# Shaping an antibody interface on a putative endonuclease

The antibody Fv covered a surface of helices, loops and a little strand on a putative endonuclease from Rhodobacterales, where charged side chains lay among hydrophobic and small polar ones. All structures and binding outcomes here were computed, and none was measured experimentally.

Target sequence: MSTEILPPALDARRQTGRASYEDGVAAEDGVARHYEGLGARVVARRWRGPGGEIDLVCVQGVDIVFVEVKKAETHDEAAMRLSGTQLARICASAEAWLADHDSGLACARVDLALVDGAGRIAVIENVSLV

Starting heavy and light chains: VH: EVQLVESGGGLVKPGGSLRLSCAASGFTFSDYSMHWVRQTPEKRLEWVATINSDGSSTYFPDSVKGRFTISRDNAKNSLYLQMNSLRAEDTAVYYCARSPDDDPDDELYVLDVWGQGTTVTVSS VL: DIVMTQTPLSLSVTPGQPASISCKSSQRLPGSYALVGLNWYLQKPGQSPQLLIYYVERRHSGVPDRFSGSGSGTDFTLKISRVEAEDVGVYYCMQSENHRITFGGGTKVEIK

A model of the two together, with the target as the first chain:
């Protein structure tokens, strides 16, 4: 079986079509890869707690990172999509996850991962405990 | 290039009616809550109406509630303000503005893009 | 409704000097963790308002870093570290608690 080296034009075509079809899934996958590139391990996706779904749960050393993913054309627009009500719900689910999976020794935070129209990722760390 | 263009302003007598339109382009209109804000001759900014991204919720200050109606047509990228029983104090420049909308209960509006405004004058 | 009170009403600044604008709310703006819905707008002469700062301290894309926002509770401040001619206009703060948007009365900034 021959393995094809995809040309740049074919990659752009695939990304354009699939990104339009799978925008939300592609953004979360990109963020998951971002955290994995930093040495984290994704241990849950779309985890449903009492406050609603958490997009990603990651373990990075002794840290447990709950990640909310927001996508828009720019990072500013993505940041503006996080509501205070949604953040409170995420924190409630994060507390439930910790109660079920942690003895109280881990460090935990909630991050906001911002994905722009080009798929570039910016992170606002620790949005829950300021 | 994100654009909001208002139209429909003019001179109207007290008690009259007027319908404003806002044409949106350069962005996915259905991802945004839309807002009308007016600027009085004294340069004060006053919020007039809000409609969420799918049109299921609307909000108004007491000063216009019952007289003004906000609506949107997401297929036409258009926002409307129907103003009835107009009063002299409704005289202003009317702006439309957008805010990202992921949560219909969201109260953290950021009016990141504004139109150029359309002038409404209510005078006898 | 939450009343937003801005001071000063006008400010005449020598170019290159700092400026500070206060916005006070009639009741605490409850934060949602790190997010407080207090925003700043600039209306330059002959233009529509434009976003400068959102969520108290976050500069909108393209806004120079000489602009900074701060505050919590009822007291919020916009600072311009070195005022330039292009900063002339009227500055407004805004909040949106309970879907009820209110603006400050505006602060006019002029160059002297």
């Amino acid at each position: 079986m021959s393995t094809e080296i995809l040309p740049p034009a074919l990659d752009a075509r695939r990304q354009t079509g699939r990104a339009s079809y799978e925008d939300g899934v592609a953004a979360e996958d990109g963020v998951a890869r971002h955290y994995e590139g930093l040495g984290a391990r994704v241990v849950a996706r779309r985890w449903r707690g009492p406050g609603g779904e958490i997009d990603l749960v990651c373990v990075q050393g002794v840290d447990i990172v709950f990640v909310e993913v927001k996508k828009a054309e720019t990072h500013d627009e993505a940041a503006m999509r996080l509501s205070g009500t949604q953040l409170a719900r995420i924190c409630a689910s994060a507390e439930a996850w910790l109660a079920d999976h942690d003895s109280g020794l881990a460090c935990a935070r909630v991050d906001l991962a911002l994905v722009d129209g080009a798929g570039r990722i910016a992170v606002i760390e620790n949005v829950s405990l300021v | 290039e994100v654009q909001l263009v208002e139209s429909g302003g003019g001179l109207v007598k007290p008690g009259g009616s007027l319908r404003l339109s806002c044409a949106a382009s350069g962005f996915t209109f259905s991802d945004y809550s839309m807002h009308w804000v007016r600027q009085t001759p004294e340069k004060r900014l006053e919020w007039v109406a809000t409609i969420n991204s799918d049109g299921s919720s609307t909000y108004f200050p007491d000063s216009v509630k019952g007289r003004f109606t906000i609506s949107r047509d997401n297929a036409k990228n258009s926002l409307y303000l129907q103003m009835n029983s107009l009063r002299a104090e409704d005289t202003a420049v009317y702006y439309c503005a957008r805010s990202p909308d992921d949560d219909p209960d969201d109260e953290l509006y950021v009016l990141d893009v504004w139109g150029q405004g359309t002038t409404v004058t209510v005078s006898s | 409704d939450i009343v937003m009170t801005q001071t000063p009403l006008s400010l005449s600044v020598t170019p290159g000097q700092p400026a500070s604008i206060s916005c006070k709310s009639s009741q605490r703006l409850p934060g949602s963790y790190a997010l407080v819905g207090l925003n700043w707008y600039l209306q330059k002469p002959g233009q529509s308002p434009q976003l400068l700062i959102y969520y108290v301290e976050r500069r909108h894309s393209g806004v120079p870093d000489r602009f900074s926002g701060s505050g919590s509770g009822t007291d919020f401040t916009l600072k311009i570290s070195r005022v330039e001619a292009e900063d002339v206009g009227v500055y407004y703060c805004m909040q949106s608690e309970n879907h009820r948007i209110t603006f400050g009365g505006g602060t006019k900034v002029e160059i002297k």

Numbering runs sequentially along each chain rather than following an antibody scheme. Residues marked heavy or light belong to the binder.

## 1. Heavy Asp105→Leu and light Ser32→Arg

With heavy Asp105→Leu and light Ser32→Arg, predicted binding was weaker than for the starting design. The CDR-H3 aspartate had formed a salt bridge with target Arg89, and the CDR-L1 serine had hydrogen-bonded to the backbone of target Gly84. The candidate could not be placed reliably and was dropped. A lost charge pair or crowding by arginine may have been responsible.

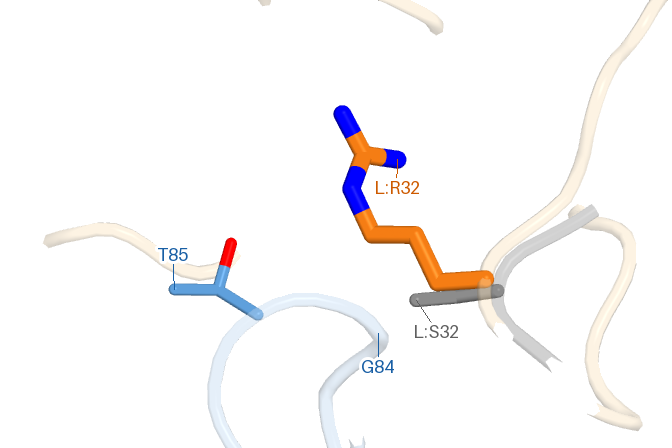
Light Ser32→Arg is overlaid on the earlier pose near target Gly84 and Thr85, with the old side chain gray, the new orange and target residues blue. Here and below, any dashes link polar atoms that lie close in one sampled model; the description keeps to bonds found in a majority of the models.

## 2. Heavy Pro100→Glu and Asp102→Tyr

Heavy Pro100→Glu with Asp102→Tyr was predicted to be strongly unfavorable for binding. In CDR-H3, the proline had rested against target Met80 and Arg81, while the aspartate paired with target Lys70. No dependable pose emerged, so a loosened loop and a broken salt bridge were only possible explanations. Neither edit was kept.

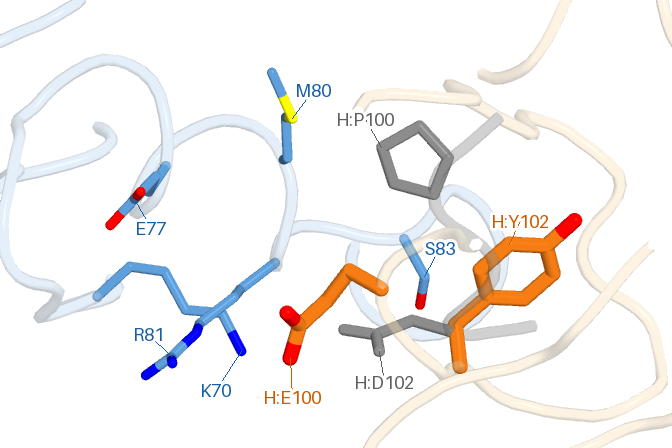
Heavy Pro100→Glu and Asp102→Tyr are shown with target Lys70, Glu77, Met80, Arg81 and Ser83.

## 3. Heavy Asp112→Arg and light Tyr55→Phe

With heavy Asp112→Arg and light Tyr55→Phe, modelled recognition of the target was poorer than at the start. The aspartate had touched target Met80, close to the like charge of target Glu77, and the tyrosine had hydrogen-bonded to the target backbone at Met80 and Leu82. Charge reversal might have relieved repulsion, but arginine also adds bulk, and phenylalanine lacks the hydroxyl. An uncertain pose left the cause open, and the start was retained.

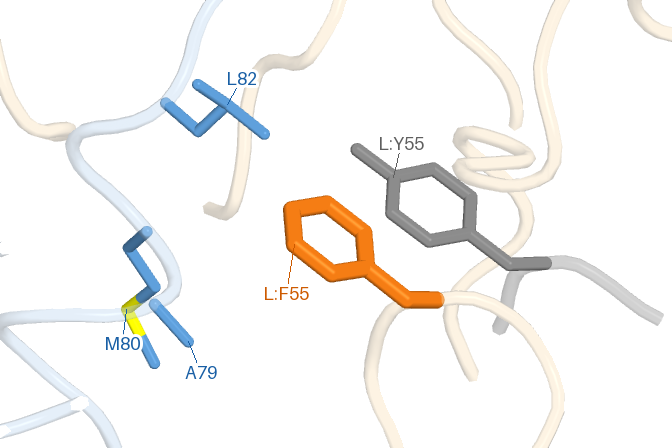
Light Tyr55→Phe is shown with target Ala79, Met80 and Leu82.

## 4. Heavy Val110→Glu and light Ser32→Gln

For heavy Val110→Glu with light Ser32→Gln, the prediction was sharply reduced binding. The valine had lain against target Met80, and the serine against target Gly84. A carboxylate beside methionine could be costly, as could a longer side chain near the backbone, but there was no reliable pose to check. Both edits were discarded.

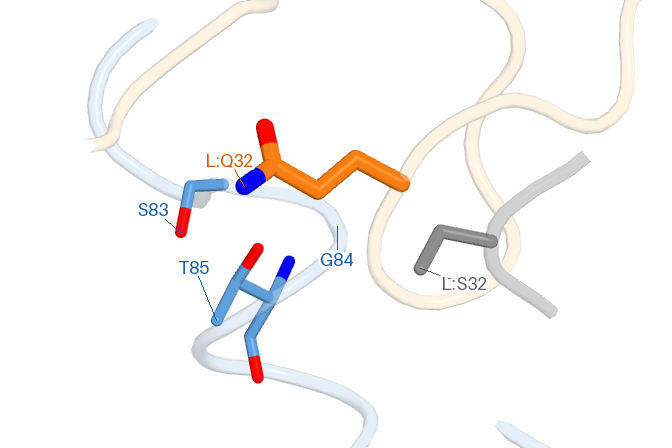
Light Ser32→Gln is overlaid on the earlier pose near target Ser83, Gly84 and Thr85.

## 5. Light Tyr33→Ser and His60→Leu

The candidate with light Tyr33→Ser and His60→Leu outperformed the start in predicted binding and became the best design so far. The tyrosine had covered target Leu87, Ala88, Cys91 and Ser128, whereas serine only grazed target Gly84. In CDR-L2, leucine settled against target Asp76, which histidine had scarcely reached, and light Tyr54 gained contact with target Ala79. Closer seating on this helix may have outweighed the lost aromatic contacts, though neither edit was tested alone.

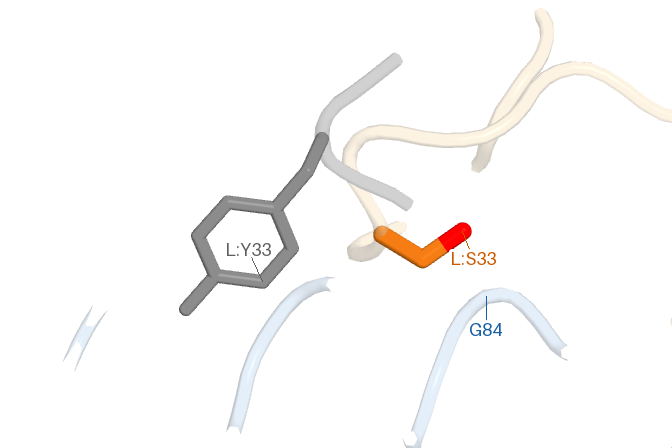
Light Tyr33→Ser is shown near target Gly84, with the old binder overlaid on the new pose.

## 6. Light Tyr54→Val and Ser61→Asp

With light Tyr54→Val and Ser61→Asp, computed binding strength fell far below that of the best design so far. The framework tyrosine had hydrogen-bonded to target Asp76 and lain across Ala79 and Met80, whereas valine made no lasting contact. The new aspartate preserved a backbone hydrogen bond to target Asp76 but brought like charges together. Both effects may have mattered, and the pair was dropped.

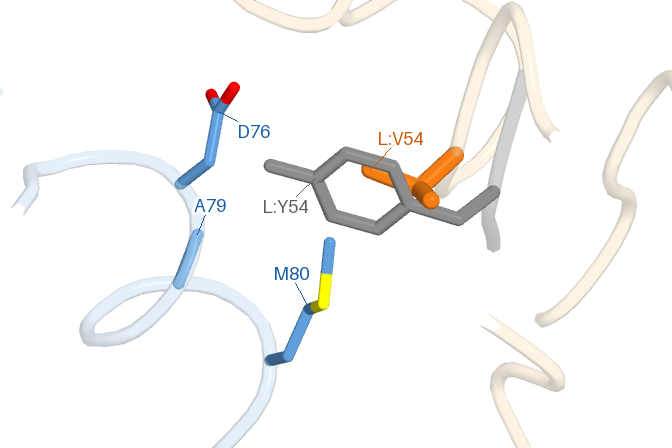
Light Tyr54→Val is shown with target Asp76, Ala79 and Met80.

## 7. Heavy Asp101→Asn

Heavy Asp101→Asn was predicted to favor binding and was carried forward. It removed a negative charge from the very acidic CDR-H3 with little change in shape. Neither side chain touched the target consistently, so the contacts did not explain the gain.

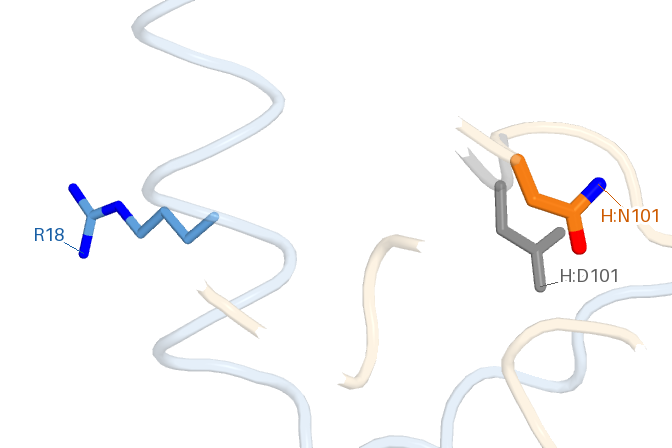
Heavy Asp101→Asn is shown with target Arg18.

## 8. Light Tyr54→Arg and Ser61→Arg

With light Tyr54→Arg and Ser61→Arg, predicted recognition was much poorer than in the best design so far. Both original residues had hydrogen-bonded to target Asp76. Although positive charges might seem suited to that acid, the candidate found no trustworthy pose and was set aside. Arginine may have been unable to reproduce the ring's fit against the helix.

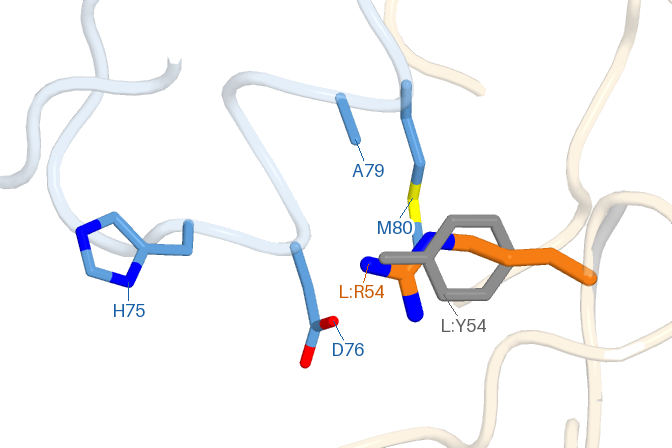
Light Tyr54→Arg is overlaid on the earlier pose near target His75, Asp76, Ala79 and Met80.

## 9. Heavy Leu108→Ile

For heavy Leu108→Ile, the prediction was essentially unchanged binding. Leucine had leaned on target Ser83, while isoleucine merely brushed target Gly84. This suggested that the hydrophobic contact with a small polar residue contributed little. The edit was not adopted.

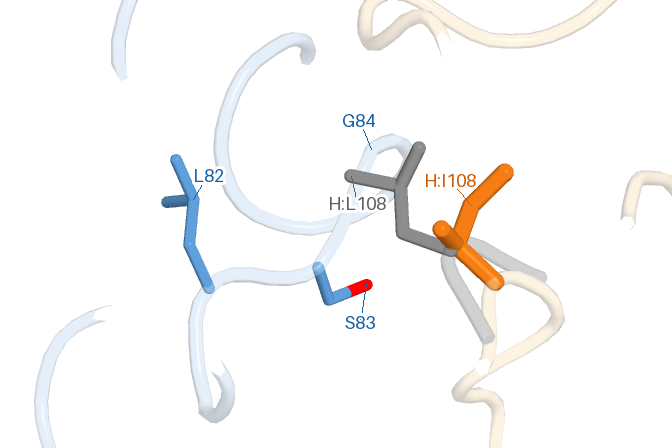
Heavy Leu108→Ile is shown with target Leu82, Ser83 and Gly84.

## 10. Heavy Leu108→Ser and light Gly31→Asn

The candidate with heavy Leu108→Ser and light Gly31→Asn surpassed the best design so far in modelled binding, and both edits were kept. Serine gave up the contact with target Ser83, to which heavy Asp106 now hydrogen-bonded. Asparagine reached target Val130, where glycine had made no regular contact. Hydrogen bonding from heavy Tyr32 to target Glu77 and packing of light Leu35 against target Leu87 also appeared, although heavy Asp102 lost its salt bridge to target Lys70. The benefit may have reflected this wider adjustment.

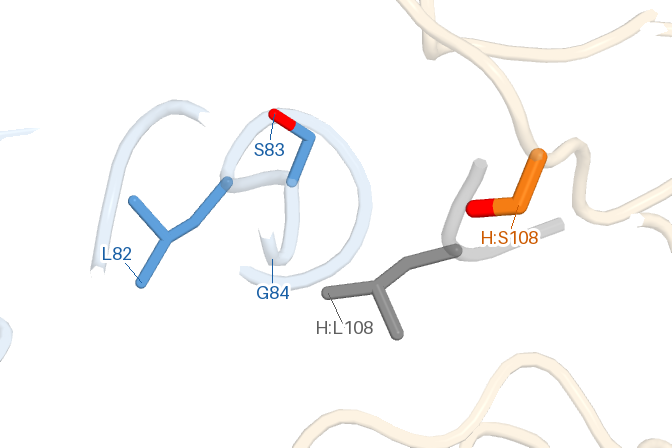
Heavy Leu108→Ser is shown with target Leu82, Ser83 and Gly84.

## 11. Light Leu60→Lys

With light Leu60→Lys, predicted binding was weaker than for the best design so far. Leucine had packed against target Asp76, but lysine hardly reached it and formed no salt bridge. The hydrogen bond from heavy Asp106 to target Ser83 also disappeared. Fit apparently mattered more here than opposite charge, and leucine stayed.

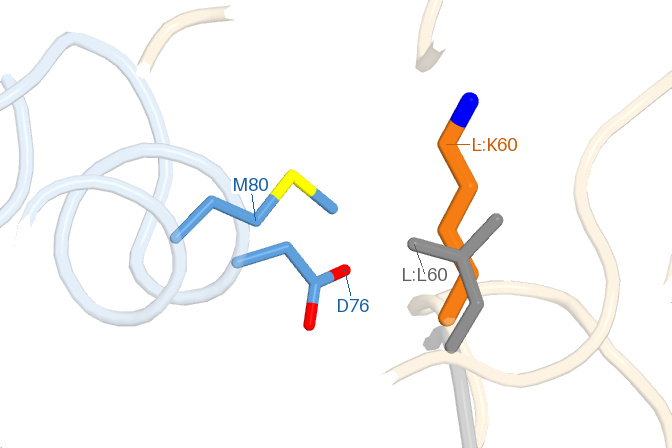
Light Leu60→Lys is shown with target Asp76 and Met80.

## 12. Heavy Asp31→Phe and light Tyr55→Phe

Heavy Asp31→Phe with light Tyr55→Phe was roughly neutral for computed binding and was not retained. Either residue at heavy position 31 only skimmed target Arg81. Light Phe55 traded the hydrogen bond to the backbone of target Leu82 for packing against target Met80. The hydroxyl thus seemed dispensable, which cast suspicion on heavy Asp112→Arg in candidate 3, although the backgrounds differed.

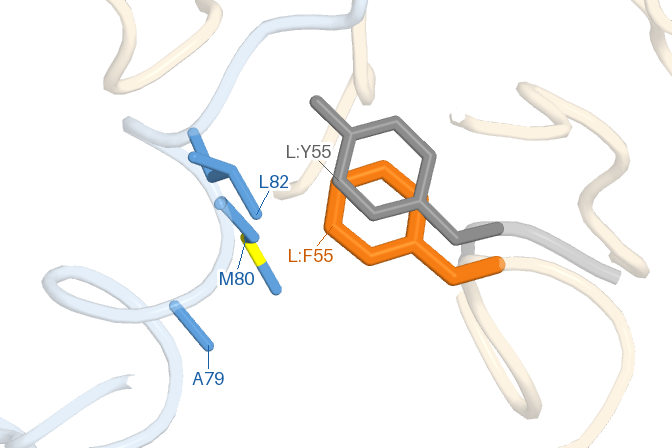
Light Tyr55→Phe is shown beside target Ala79, Met80 and Leu82.

## 13. Heavy Tyr32→Ser and Val110→Ile

With heavy Tyr32→Ser and Val110→Ile, predicted recognition about equalled that of the best design so far, which was retained. Serine lost the CDR-H1 hydrogen bond to target Glu77, while isoleucine maintained valine's contact with target Met80. Either that bond mattered little or the larger hydrophobic residue compensated.

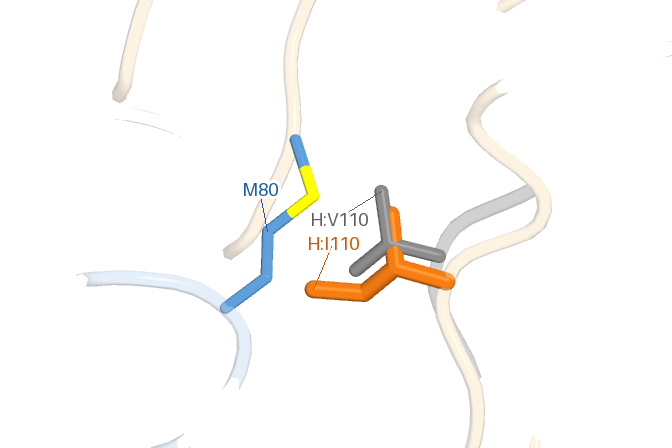
Heavy Val110→Ile is shown with target Met80.

## 14. Light Leu35→Phe

For light Leu35→Phe, the prediction was no appreciable change in binding. The CDR-L1 leucine had touched target Leu82, Gly84 and Leu87. Phenylalanine kept contact with those leucines and extended to target Leu112 and Val127. This hydrophobic patch seemed to accommodate a ring without rewarding it, and the edit was left out.

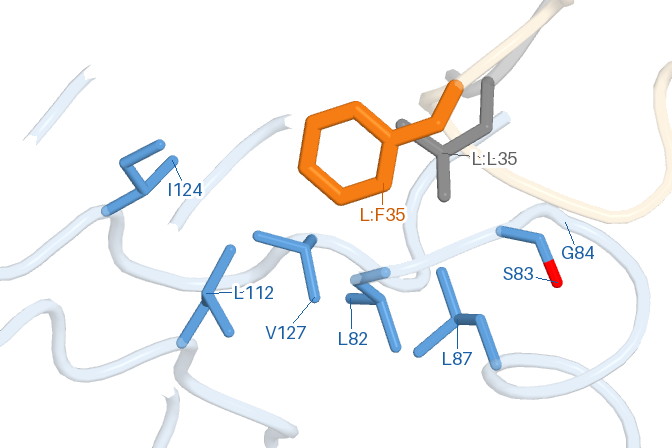
Light Leu35→Phe is shown among target residues including Leu82, Leu87, Leu112 and Val127.

## 15. Light Ser61→Arg

The light Ser61→Arg candidate roughly matched the best design so far in modelled binding and was not adopted. Its hydrogen bond to target Asp76 came from the backbone and survived, although arginine approached the like charge of target Arg120. This tolerance pointed to light Tyr54→Arg as the likelier cause of the loss in candidate 8.

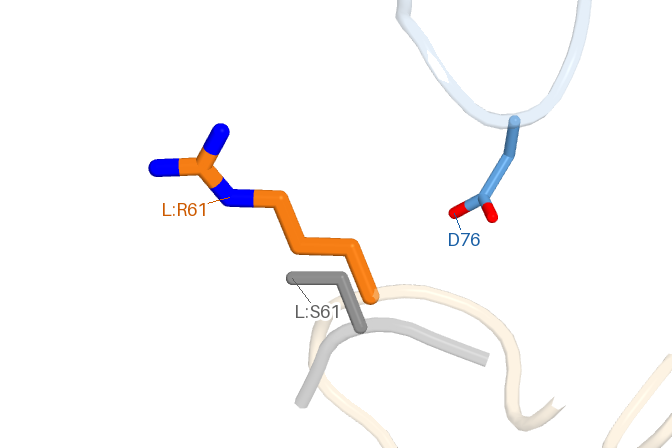
Light Ser61→Arg is shown with target Asp76.

## 16. Light Ser32→Asn and Tyr54→Lys

With light Ser32→Asn and Tyr54→Lys, predicted binding was far weaker than for the best design so far. The binder shifted, and lysine formed salt bridges with target Glu73 and Glu77 in place of tyrosine's contacts with target Asp76, Ala79 and Met80. Asparagine only grazed the region of target Gly84, where serine had packed. The new charge pairs apparently could not replace the original fit, and both edits were rejected.

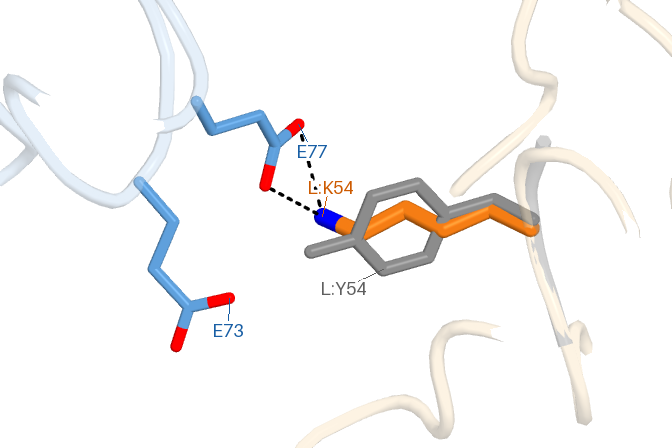
Light Tyr54→Lys is shown near target Glu73 and Glu77, with the old binder overlaid on the new pose.

## The resulting design and the target's preferences

Candidate 10 was the best overall, with predicted binding far better than the start and a confidently modelled interface. It carried heavy Asp101→Asn and Leu108→Ser, with light Gly31→Asn, Tyr33→Ser and His60→Leu.

Final sequences: VH: EVQLVESGGGLVKPGGSLRLSCAASGFTFSDYSMHWVRQTPEKRLEWVATINSDGSSTYFPDSVKGRFTISRDNAKNSLYLQMNSLRAEDTAVYYCARSPNDDPDDESYVLDVWGQGTTVTVSS VL: DIVMTQTPLSLSVTPGQPASISCKSSQRLPNSSALVGLNWYLQKPGQSPQLLIYYVERRLSGVPDRFSGSGSGTDFTLKISRVEAEDVGVYYCMQSENHRITFGGGTKVEIK

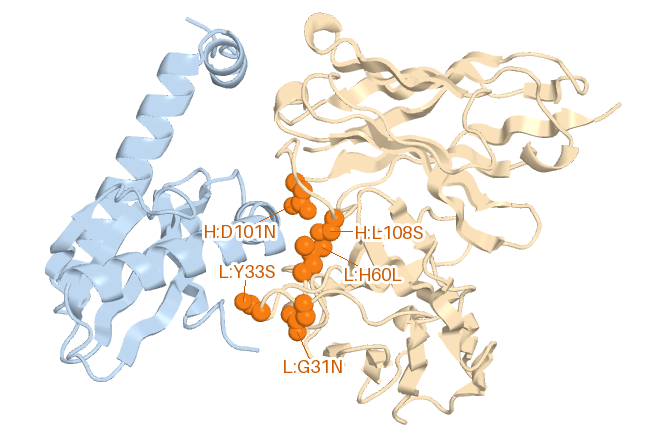
The final complex is shown with the target pale blue, the binder pale orange and side chains differing from the start as orange spheres.

The predictions favored close packing on the target helix bearing Asp76, Ala79 and Met80, supplied by tyrosine at light 54, leucine at light 60 and valine or isoleucine at heavy 110. Around this center, heavy Arg98, Asp102 and Asp105 paired with target Glu77, Arg81 and Arg89, respectively. A hydrophobic residue at light 35 suited target Leu82 and Leu87, and asparagine was preferred to aspartate at heavy 101. Small polar residues at light 31, light 33 and heavy 108 were favored as parts of paired edits.

Every candidate that replaced light Tyr54, enlarged light Ser32 or put glutamate at heavy 100 or 110 fared worse, though each carried another edit too. Overall, the predictions favored preserving those residues and avoiding the exchange of a snug contact for a charge, even beside an oppositely charged target residue.